Mutating a minibinder against an alpha-1,2-mannosidase

The target, from Emiliania huxleyi: MLAAAAAVAGALPPMPDSLAEAANAVREEGRSTWAAYYKHARGFDSLRPLSHRGVNDWGSVGMMAIDCLDTLWLMNLTAEFKQARSIVEEIDYTPAGREARSVSTFEMTIRGLGGLLSAHALSGDRLFLRKAEQLGEALNTAFVPGRFPLPSVSLKKPGAGLPPLTSRLNDAL

The starting binder, 82 residues: GISLFDALKELVKAAPQIRKQALKKAAEMVKKPDDDKDDDDKKIIKRLLKILFRMFFESGQGGEIKELFKESPSIRKIIFSS

Computed backbone of the complex, before any changes:
């Protein structure tokens, strides 16, 4: 039973006695933080820390899971990596038209596409490459020959198998 | 107070070298010519790396991505290939 210190915000870790102790402390903090996300907001882009509610402020792509994949892998947090993988597996990133909600093209490319490519490169798991291809197709619509890329791009609401998304950013406040 | 989620986000953002090295590895997977087990996968990786770096160049942003471009001949070869 993990000491789920998910509600302990701002606690400072003890001063480590060695590099191994420092690395272990960082690893355990990552485990606790991920556990809180997975418990309260799995499948959402982020977790609002005060309300413990999931919020889809990044186009409903499961951004927390994507952002964490390579870090969870390198920290050897294997169970948590599998949980992040299952979140990504359930999300359909294929473009299916224009969405009313748009996201920063640059940030989605660097964080979303970059995170999925990183996960594939580290793990060898083709799931992340296939999902990266789906997201890349949506992002590619921001490029117009002879023009700067569109600063925002609409993403299609994810397909079947996901929990219902919370309404837009209203719940972030 | 810093939330646990803010701490994890800071950790992920404060380790840009992780992301940079993983993307270098992705470019090396495309470069290996004599073990073409997944030619379709290499084509996909190459296309996605072009999207990533095109976004960087056309937006004028992305500091650690700029460093990756400078440091990796494999990335440069992929980007300049047609």
């Amino acid at each position: 039973m993990l000491a789920a210190a998910a509600a302990v915000a701002g606690a400072l870790p003890p001063m480590p006695d060695s590099l191994a102790e420092a690395a272990n402390a960082v690893r355990e903090e990552g485990r606790s933080t991920w556990a809180a996300y997975y418990k309260h907001a799995r499948g959402f882009d982020s977790l609002r820390p005060l309300s413990h509610r999931g919020v889809n402020d990044w186009g409903s792509v499961g951004m927390m899971a994507i952002d964490c994949l390579d870090t969870l892998w390198l920290m050897n947090l294997t169970a948590e990596f599998k949980q992040a993988r299952s979140i990504v597996e359930e999300i359909d990133y294929t473009p299916a038209g224009r969405e009313a909600r748009s996201v920063s093209t640059f940030e989605m490319t660097i964080r979303g596409l970059g995170g999925l490519l990183s996960a594939h490169a580290l793990s060898g798991d083709r799931l992340f490459l296939r999902k990266a291809e789906q997201l890349g197709e949506a992002l590619n619509t921001a490029f117009v020959p002879g023009r700067f890329p569109l600063p925002s791009v609409s993403l299609k609401k994810p397909g079947a198998g996901l929990p219902p998304l919370t309404s837009r950013l209203n719940d972030a406040l | 107070g810093i939330s646990l989620f803010d701490a994890l986000k800071e950790l992920v953002k404060a380790a840009p070298q992780i992301r940079k090295q993983a993307l270098k590895k992705a470019a090396e997977m495309v470069k290996k010519p004599d073990d073409d087990k997944d030619d379709d996968d290499k084509k996909i990786i190459k296309r996605l790396l072009k999207i990533l770096f095109r976004m960087f160049f056309e937006s004028g942003q992305g500091g650690e991505i700029k460093e990756l471009f400078k440091e990796s001949p494999s990335i440069r070869k992929i980007i300049f290939s047609s």

The site is largely helical. At the start, binder helix 1 runs past target V26, D70 and the stretch from G114 to L122. Binder helix 2 crosses a hydrophobic surface including target F106, L113, L117 and F143, bordered by charged R126 and E133.

Every structure and outcome here comes from computation, with no affinity measured. Mutations are always in the binder, and each trial modifies the incumbent, the best design up to that point.

Problem 1. If the incumbent acquires I44N+M55I, which way is binding predicted to move?

Solution. Sharply downward. I44 lies against target L129 and E133, and M55 reaches among target T105, F106, T109, F143 and P149. The variant cannot be placed reliably. Asparagine gives up hydrophobic surface, and branched isoleucine may fit poorly where flexible methionine sits; either could be responsible.

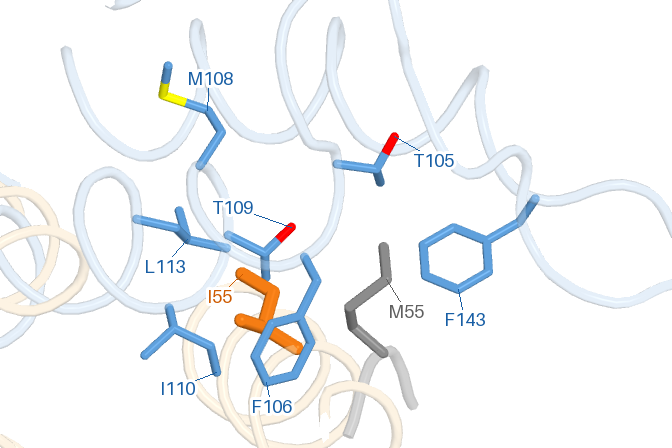
M55I, laid onto the earlier pose near target F106, T109 and F143, with the old side chain gray, the new one orange and target residues blue. Here and below, any dashes link polar atoms that lie close in one sampled model; the discussion ignores those that don't recur across predictions.

Problem 2. Is I2Y+K25I+D41Q expected to keep, gain or lose binding?

Solution. It is likely to lose binding, and its position on the target becomes uncertain. In the incumbent, I2 grazes target A9 and G10, K25 rests on target A121, and D41 forms a salt bridge with target R126. Neutral glutamine cannot preserve that charge pairing, a plausible but unisolated cause.

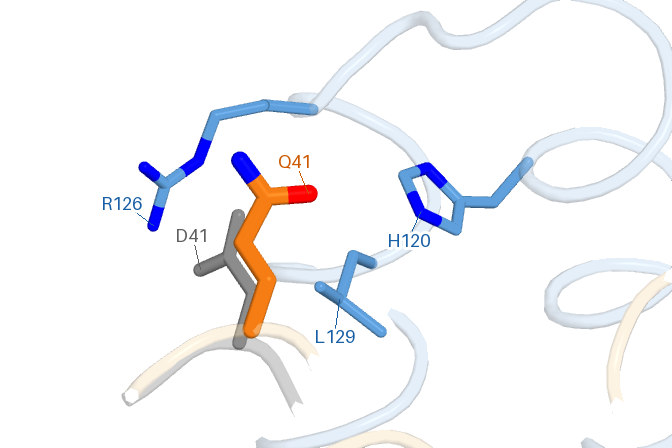
D41Q with target H120, R126 and L129.

Problem 3. Is V12L+L48H predicted to bind worse than the incumbent?

Solution. Yes, much worse, with no dependable binding geometry. V12 meets target D67, while L48 nestles among target L113, L117, A132 and E133. A rigid, polar histidine ring may be hard to bury there, though the larger leucine at 12 could also interfere.

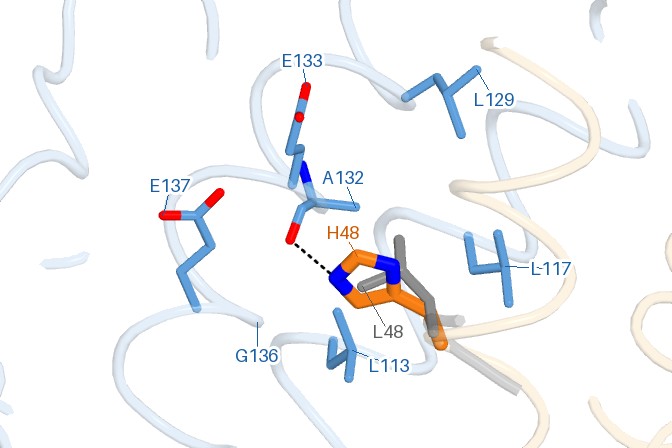
L48H among target L113, L117, A132 and E133.

Problem 4. Does K25R+L49A represent a predicted improvement?

Solution. No, a large regression, and no arrangement of the complex is convincing. K25 contacts target A121, and L49 only brushes target L117. Arginine keeps the charge and alanine trims a marginal contact, so the interface offers little explanation for a loss this big.

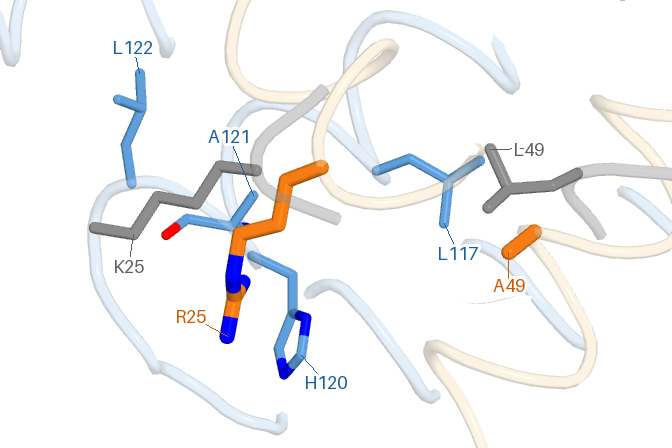
K25R+L49A, laid onto the earlier pose beside target L117 and A121.

Problem 5. Suppose the incumbent takes on F5E+A22G. Where does predicted binding go?

Solution. Steeply upward. F5 leans on target L47, whereas E5 has no lasting partner. A22 presses against target S118 and L122, which G22 only skims. Binder A7 now reaches target V26, M29 reaches target H120, and L23 trades target L117 for G114. Removing bulk may let helix 1 settle better, but neither mutation can be credited alone. Both are carried forward.

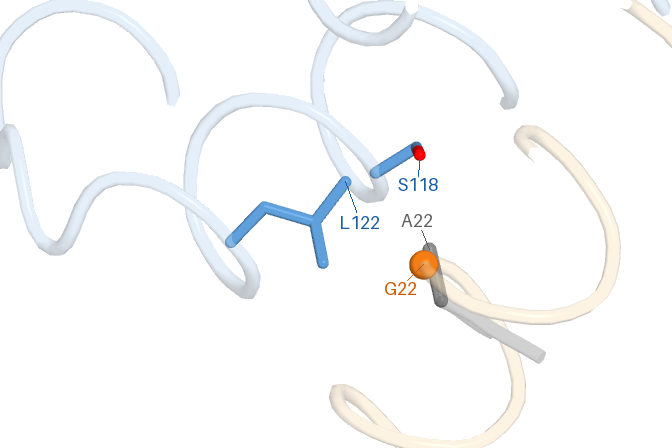
A22G facing target S118 and L122.

Problem 6. Should we expect L23E+K25R to keep, gain or lose binding?

Solution. Expect a heavy loss; the variant finds no trustworthy placement. L23 covers target G114, and K25 lies along target A121 and L122. Glutamate would put a charge against a residue with no side chain to compensate it. K25R also appears in trial 4, so it remains a suspect too.

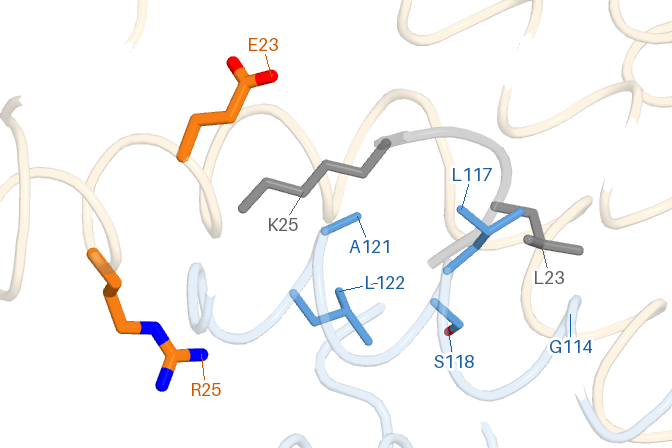
L23E+K25R, laid onto the earlier pose near target G114, L117, A121 and L122.

Problem 7. Is L23P+Q61I a worse binder in the prediction?

Solution. Yes, far worse, and how it would dock is unresolved. L23 again gives up its contact with target G114, while Q61 has only a glancing contact with target F106. Proline lacks the backbone NH that a helix needs, so disruption of helix 1 is a reasonable inference.

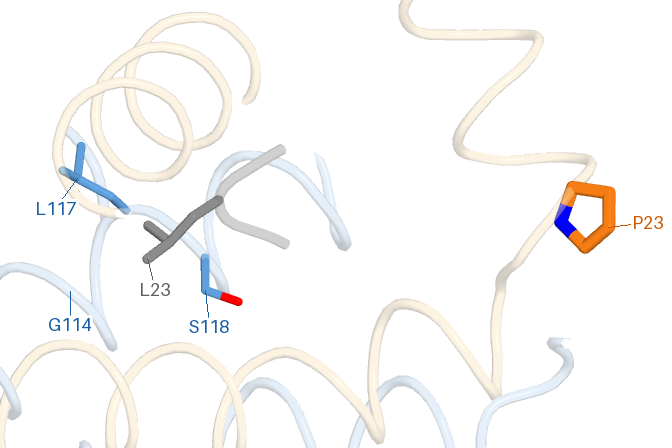
L23P, laid onto the earlier pose by target G114, L117 and S118.

Problem 8. Does L4K+D41E improve modelled binding?

Solution. No, it is neither better nor worse. Leucine and lysine at 4 both just graze target E29. E41 preserves the salt bridge to target R126 and adds contact with target H120, which binder M29 loses. Binder R47 also pairs with target E137. Either acid seems acceptable at 41, but the incumbent stays.

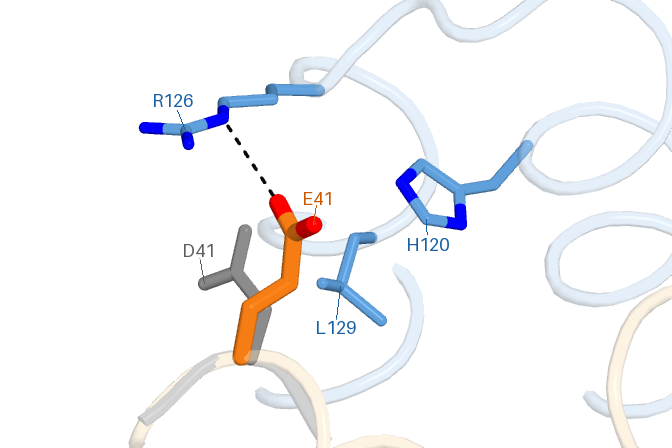
D41E beside target H120, R126 and L129.

Problem 9. With L8E+L11Q, which direction would computed binding take?

Solution. Probably none; it stays flat. L8 rests against target E29, and E8 brings a like charge close to it. Q11 retains leucine's contact with target V26 but loses target M75. Both changes look unfavorable, so this part of helix 1 appears forgiving. Neither is kept.

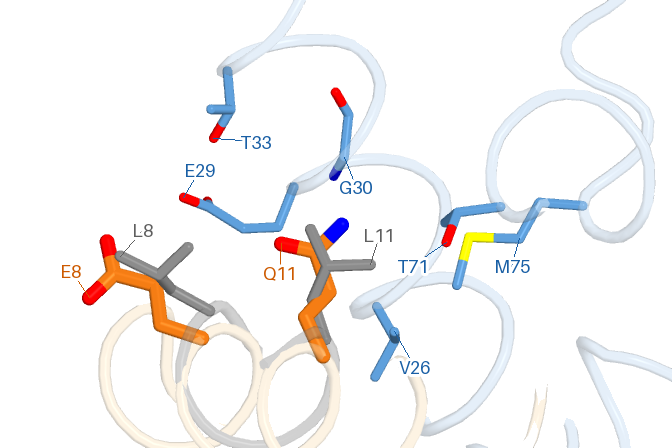
L8E+L11Q near target V26, E29 and M75.

Problem 10. Is L8Y+E10T+S59Y likely to keep, gain or lose binding?

Solution. It is predicted to lose binding. Position 8 moves from target E29 to T33 and M64, and T10 gives up glutamate's contact with target V26, as do binder A7 and L11. Y59 keeps serine's contact with target F106 and adds a hydrogen bond to the backbone of target P149. That gain may be outweighed by displacement of helix 1.

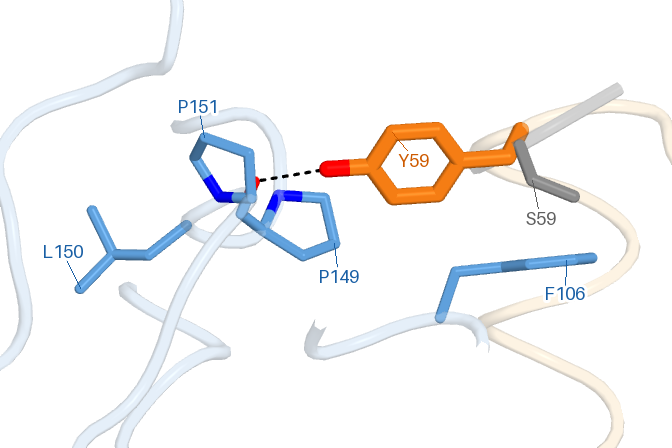
S59Y next to target F106 and P149.

Problem 11. Does L49E+L52N come out worse than the incumbent?

Solution. Yes, predicted binding falls drastically, leaving no credible model of the complex. L49 touches target L117, and L52 sits over target T109, I110 and G114. Charged and polar replacements are costly to strip of water, which probably makes this pair unsuitable for a largely nonpolar surface.

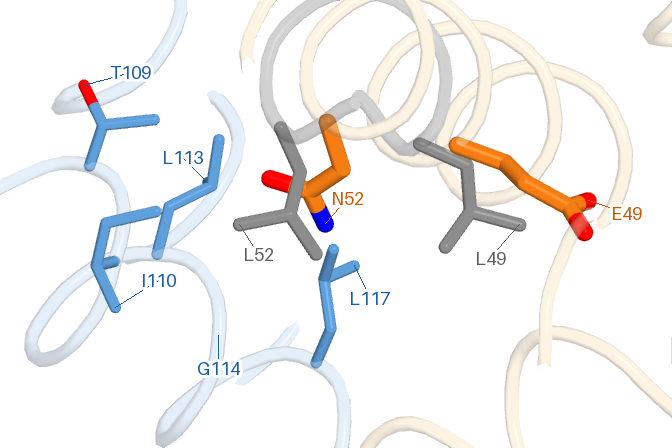
L49E+L52N, laid onto the earlier pose by target T109, I110, G114 and L117.

Problem 12. Would L48G+Q61D count as a predicted improvement?

Solution. No, the two designs are level, and the incumbent stays. G48 retains only faint contact with target L113 and L117 from leucine's pocket, while D61, like glutamine, skims target F106. Binder R19 gains a salt bridge to target D67 as R47 loses one to target E133. Set beside trial 3, this suggests that an underfilled pocket is tolerated better than an ill-fitting occupant.

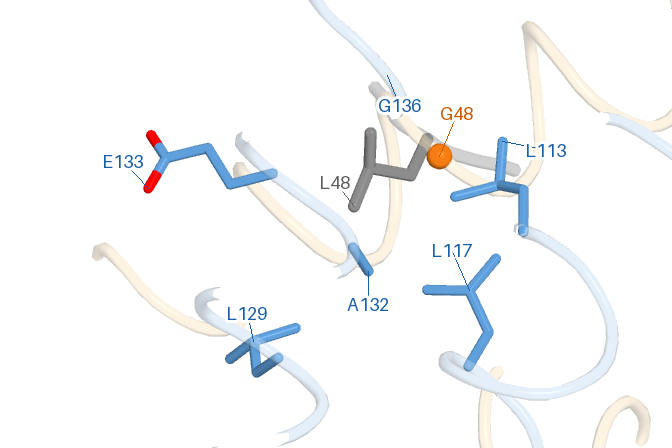
L48G opposite target L113, L117 and A132.

Problem 13. If the incumbent acquires L8S+M55A, how does predicted binding respond?

Solution. It moves upward. S8 stays against target E29 and adds a hydrogen bond that leucine cannot make. A55 keeps only target T109 from methionine's broad set of neighbors, while binder E58 reaches target F106 and I45 reaches target H120. Alanine favors helices and may let helix 2 seat more comfortably, although the credit cannot be divided. Both mutations are carried forward.

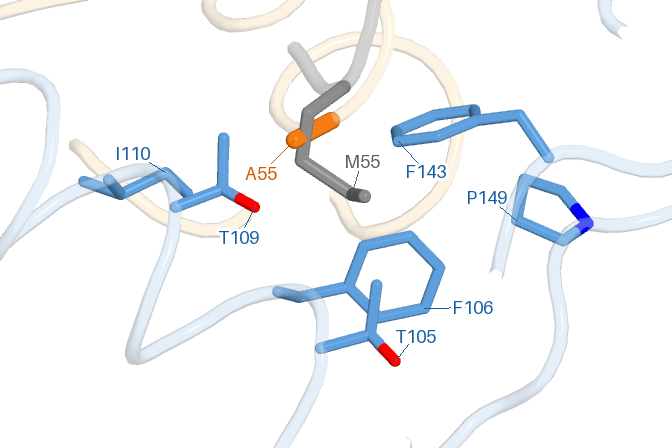
M55A near target F106, T109 and F143.

Problem 14. Is V12S+K37L+D41E expected to keep, gain or lose binding?

Solution. It is likely to gain. By now, neither valine nor serine at 12 holds a consistent contact. L37 lies against target H120, where lysine had no stable partner, and E41 maintains the salt bridge to target R126. Binder K25 hydrogen-bonds to the backbone of target A121, and the backbone of binder D36 to target R126, though S8 loses its hydrogen bond. Since D41E brings no net gain in trial 8, loop anchoring by L37 is an attractive but unproven explanation. All three are carried forward.

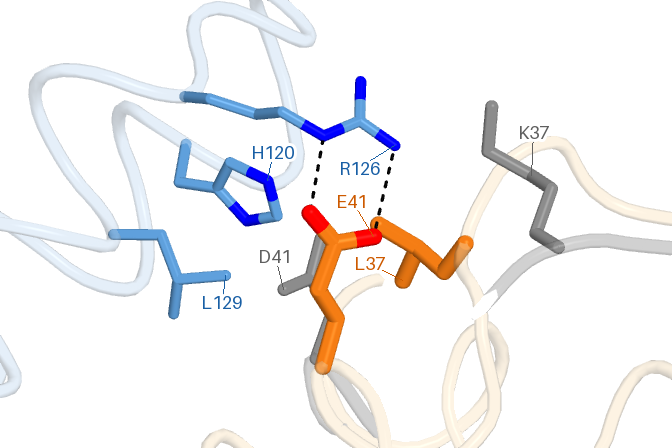
K37L+D41E with target H120, R126 and L129.

Problem 15. Is A15P+I51M predicted to be worse than the incumbent?

Solution. Yes, it is worse. Position 15 grazes target T71 either way. M51 keeps isoleucine's contacts with target L113 and N140 but exchanges target G136 for L139 and F143. The binder shifts: R54 and E58 gain contacts with the target loop from R147 to P149, while S8, E10 and L11 lose contacts. The longer methionine or a proline distortion of helix 1 could drive that movement.

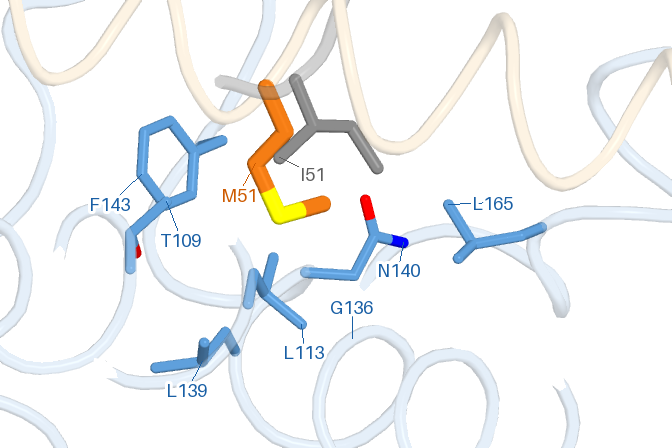
I51M among target L113, G136, L139, N140 and F143.

Problem 16. Does E10R+K25Y+I45L represent an improvement in computed binding?

Solution. No, a regression. R10 forms a salt bridge with target E29 but leaves glutamate's neighbors, target M1 and V26. Y25 stays on target A121 without lysine's hydrogen bond, and L45 touches target L129 as isoleucine does. Binder S8 and L11 also lose contacts, so the new charge pair may come at the expense of helix 1 packing.

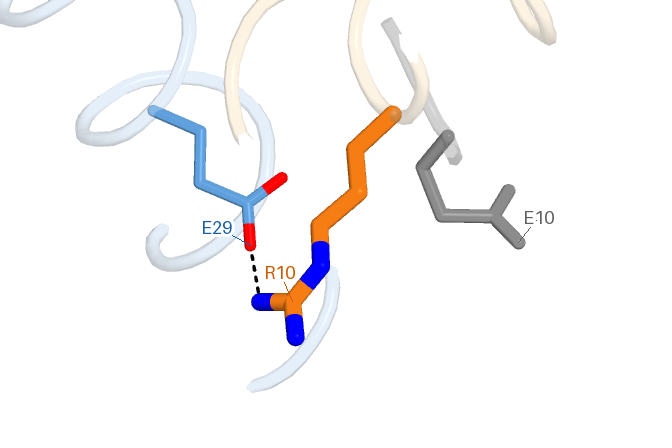
E10R and target E29, with the old binder laid onto the new pose.

Problem 17. Given M29K+R47K, which way would predicted binding move?

Solution. Downward, most likely. K29 keeps methionine's contact with target A121. R47 bridges to both target E133 and E137, whereas K47 merely brushes target N140. Arginine's broad guanidinium group can engage neighboring acids in a way lysine struggles to match, which may explain the decline. Binder L23 also loses target L117, and K25 loses its hydrogen bond.

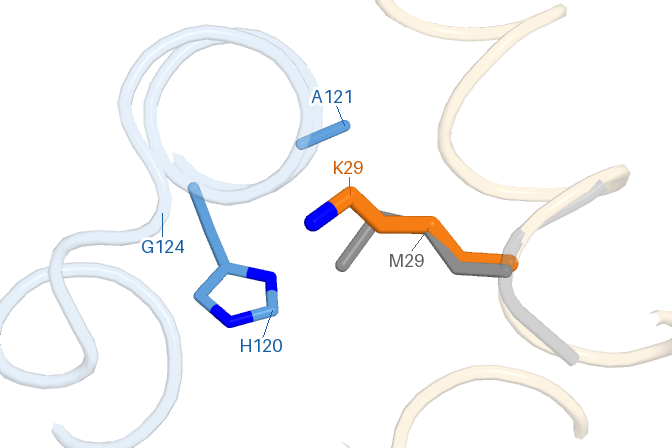
M29K near target H120, A121 and G124.

The best design is the one from trial 14, carrying F5E+L8S+V12S+A22G+K37L+D41E+M55A. Its interface is modelled with confidence, and it is predicted to bind far better than the start.

Its sequence: GISLEDASKELSKAAPQIRKQGLKKAAEMVKKPDDDLDDDEKKIIKRLLKILFRAFFESGQGGEIKELFKESPSIRKIIFSS

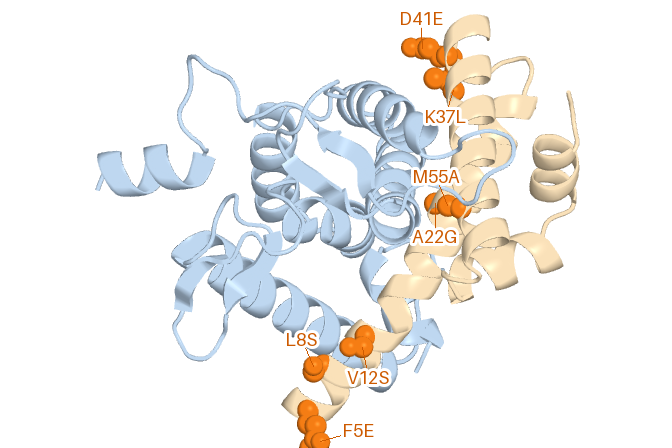
The whole final complex, with the target pale blue, the binder pale orange and side chains that differ from the start as orange spheres.

What does this target want? Because mutations come in groups, each preference is an inference. The predictions favor a hydrophobic center, with binder L23, L49, I51 and L52 covering target T109, I110, L113, G114 and L117, and I44 and I45 against target L129. Binder I18 and R19, never varied, meet target D70, the arginine through a salt bridge. At the rim, the predictions favor an acid at 41 for target R126, arginine at 47 for target E133 and E137, lysine at 25 by target A121, and leucine at 37 on target H120.

Small side chains at binder 8, 22 and 55 accompany predicted gains, and 48 tolerates glycine as well as leucine, so more contact is not always better. The predictions argue against polar or charged replacements in the hydrophobic center, proline in helix 1, and adding a salt bridge or hydrogen bond while disturbing the packing around it.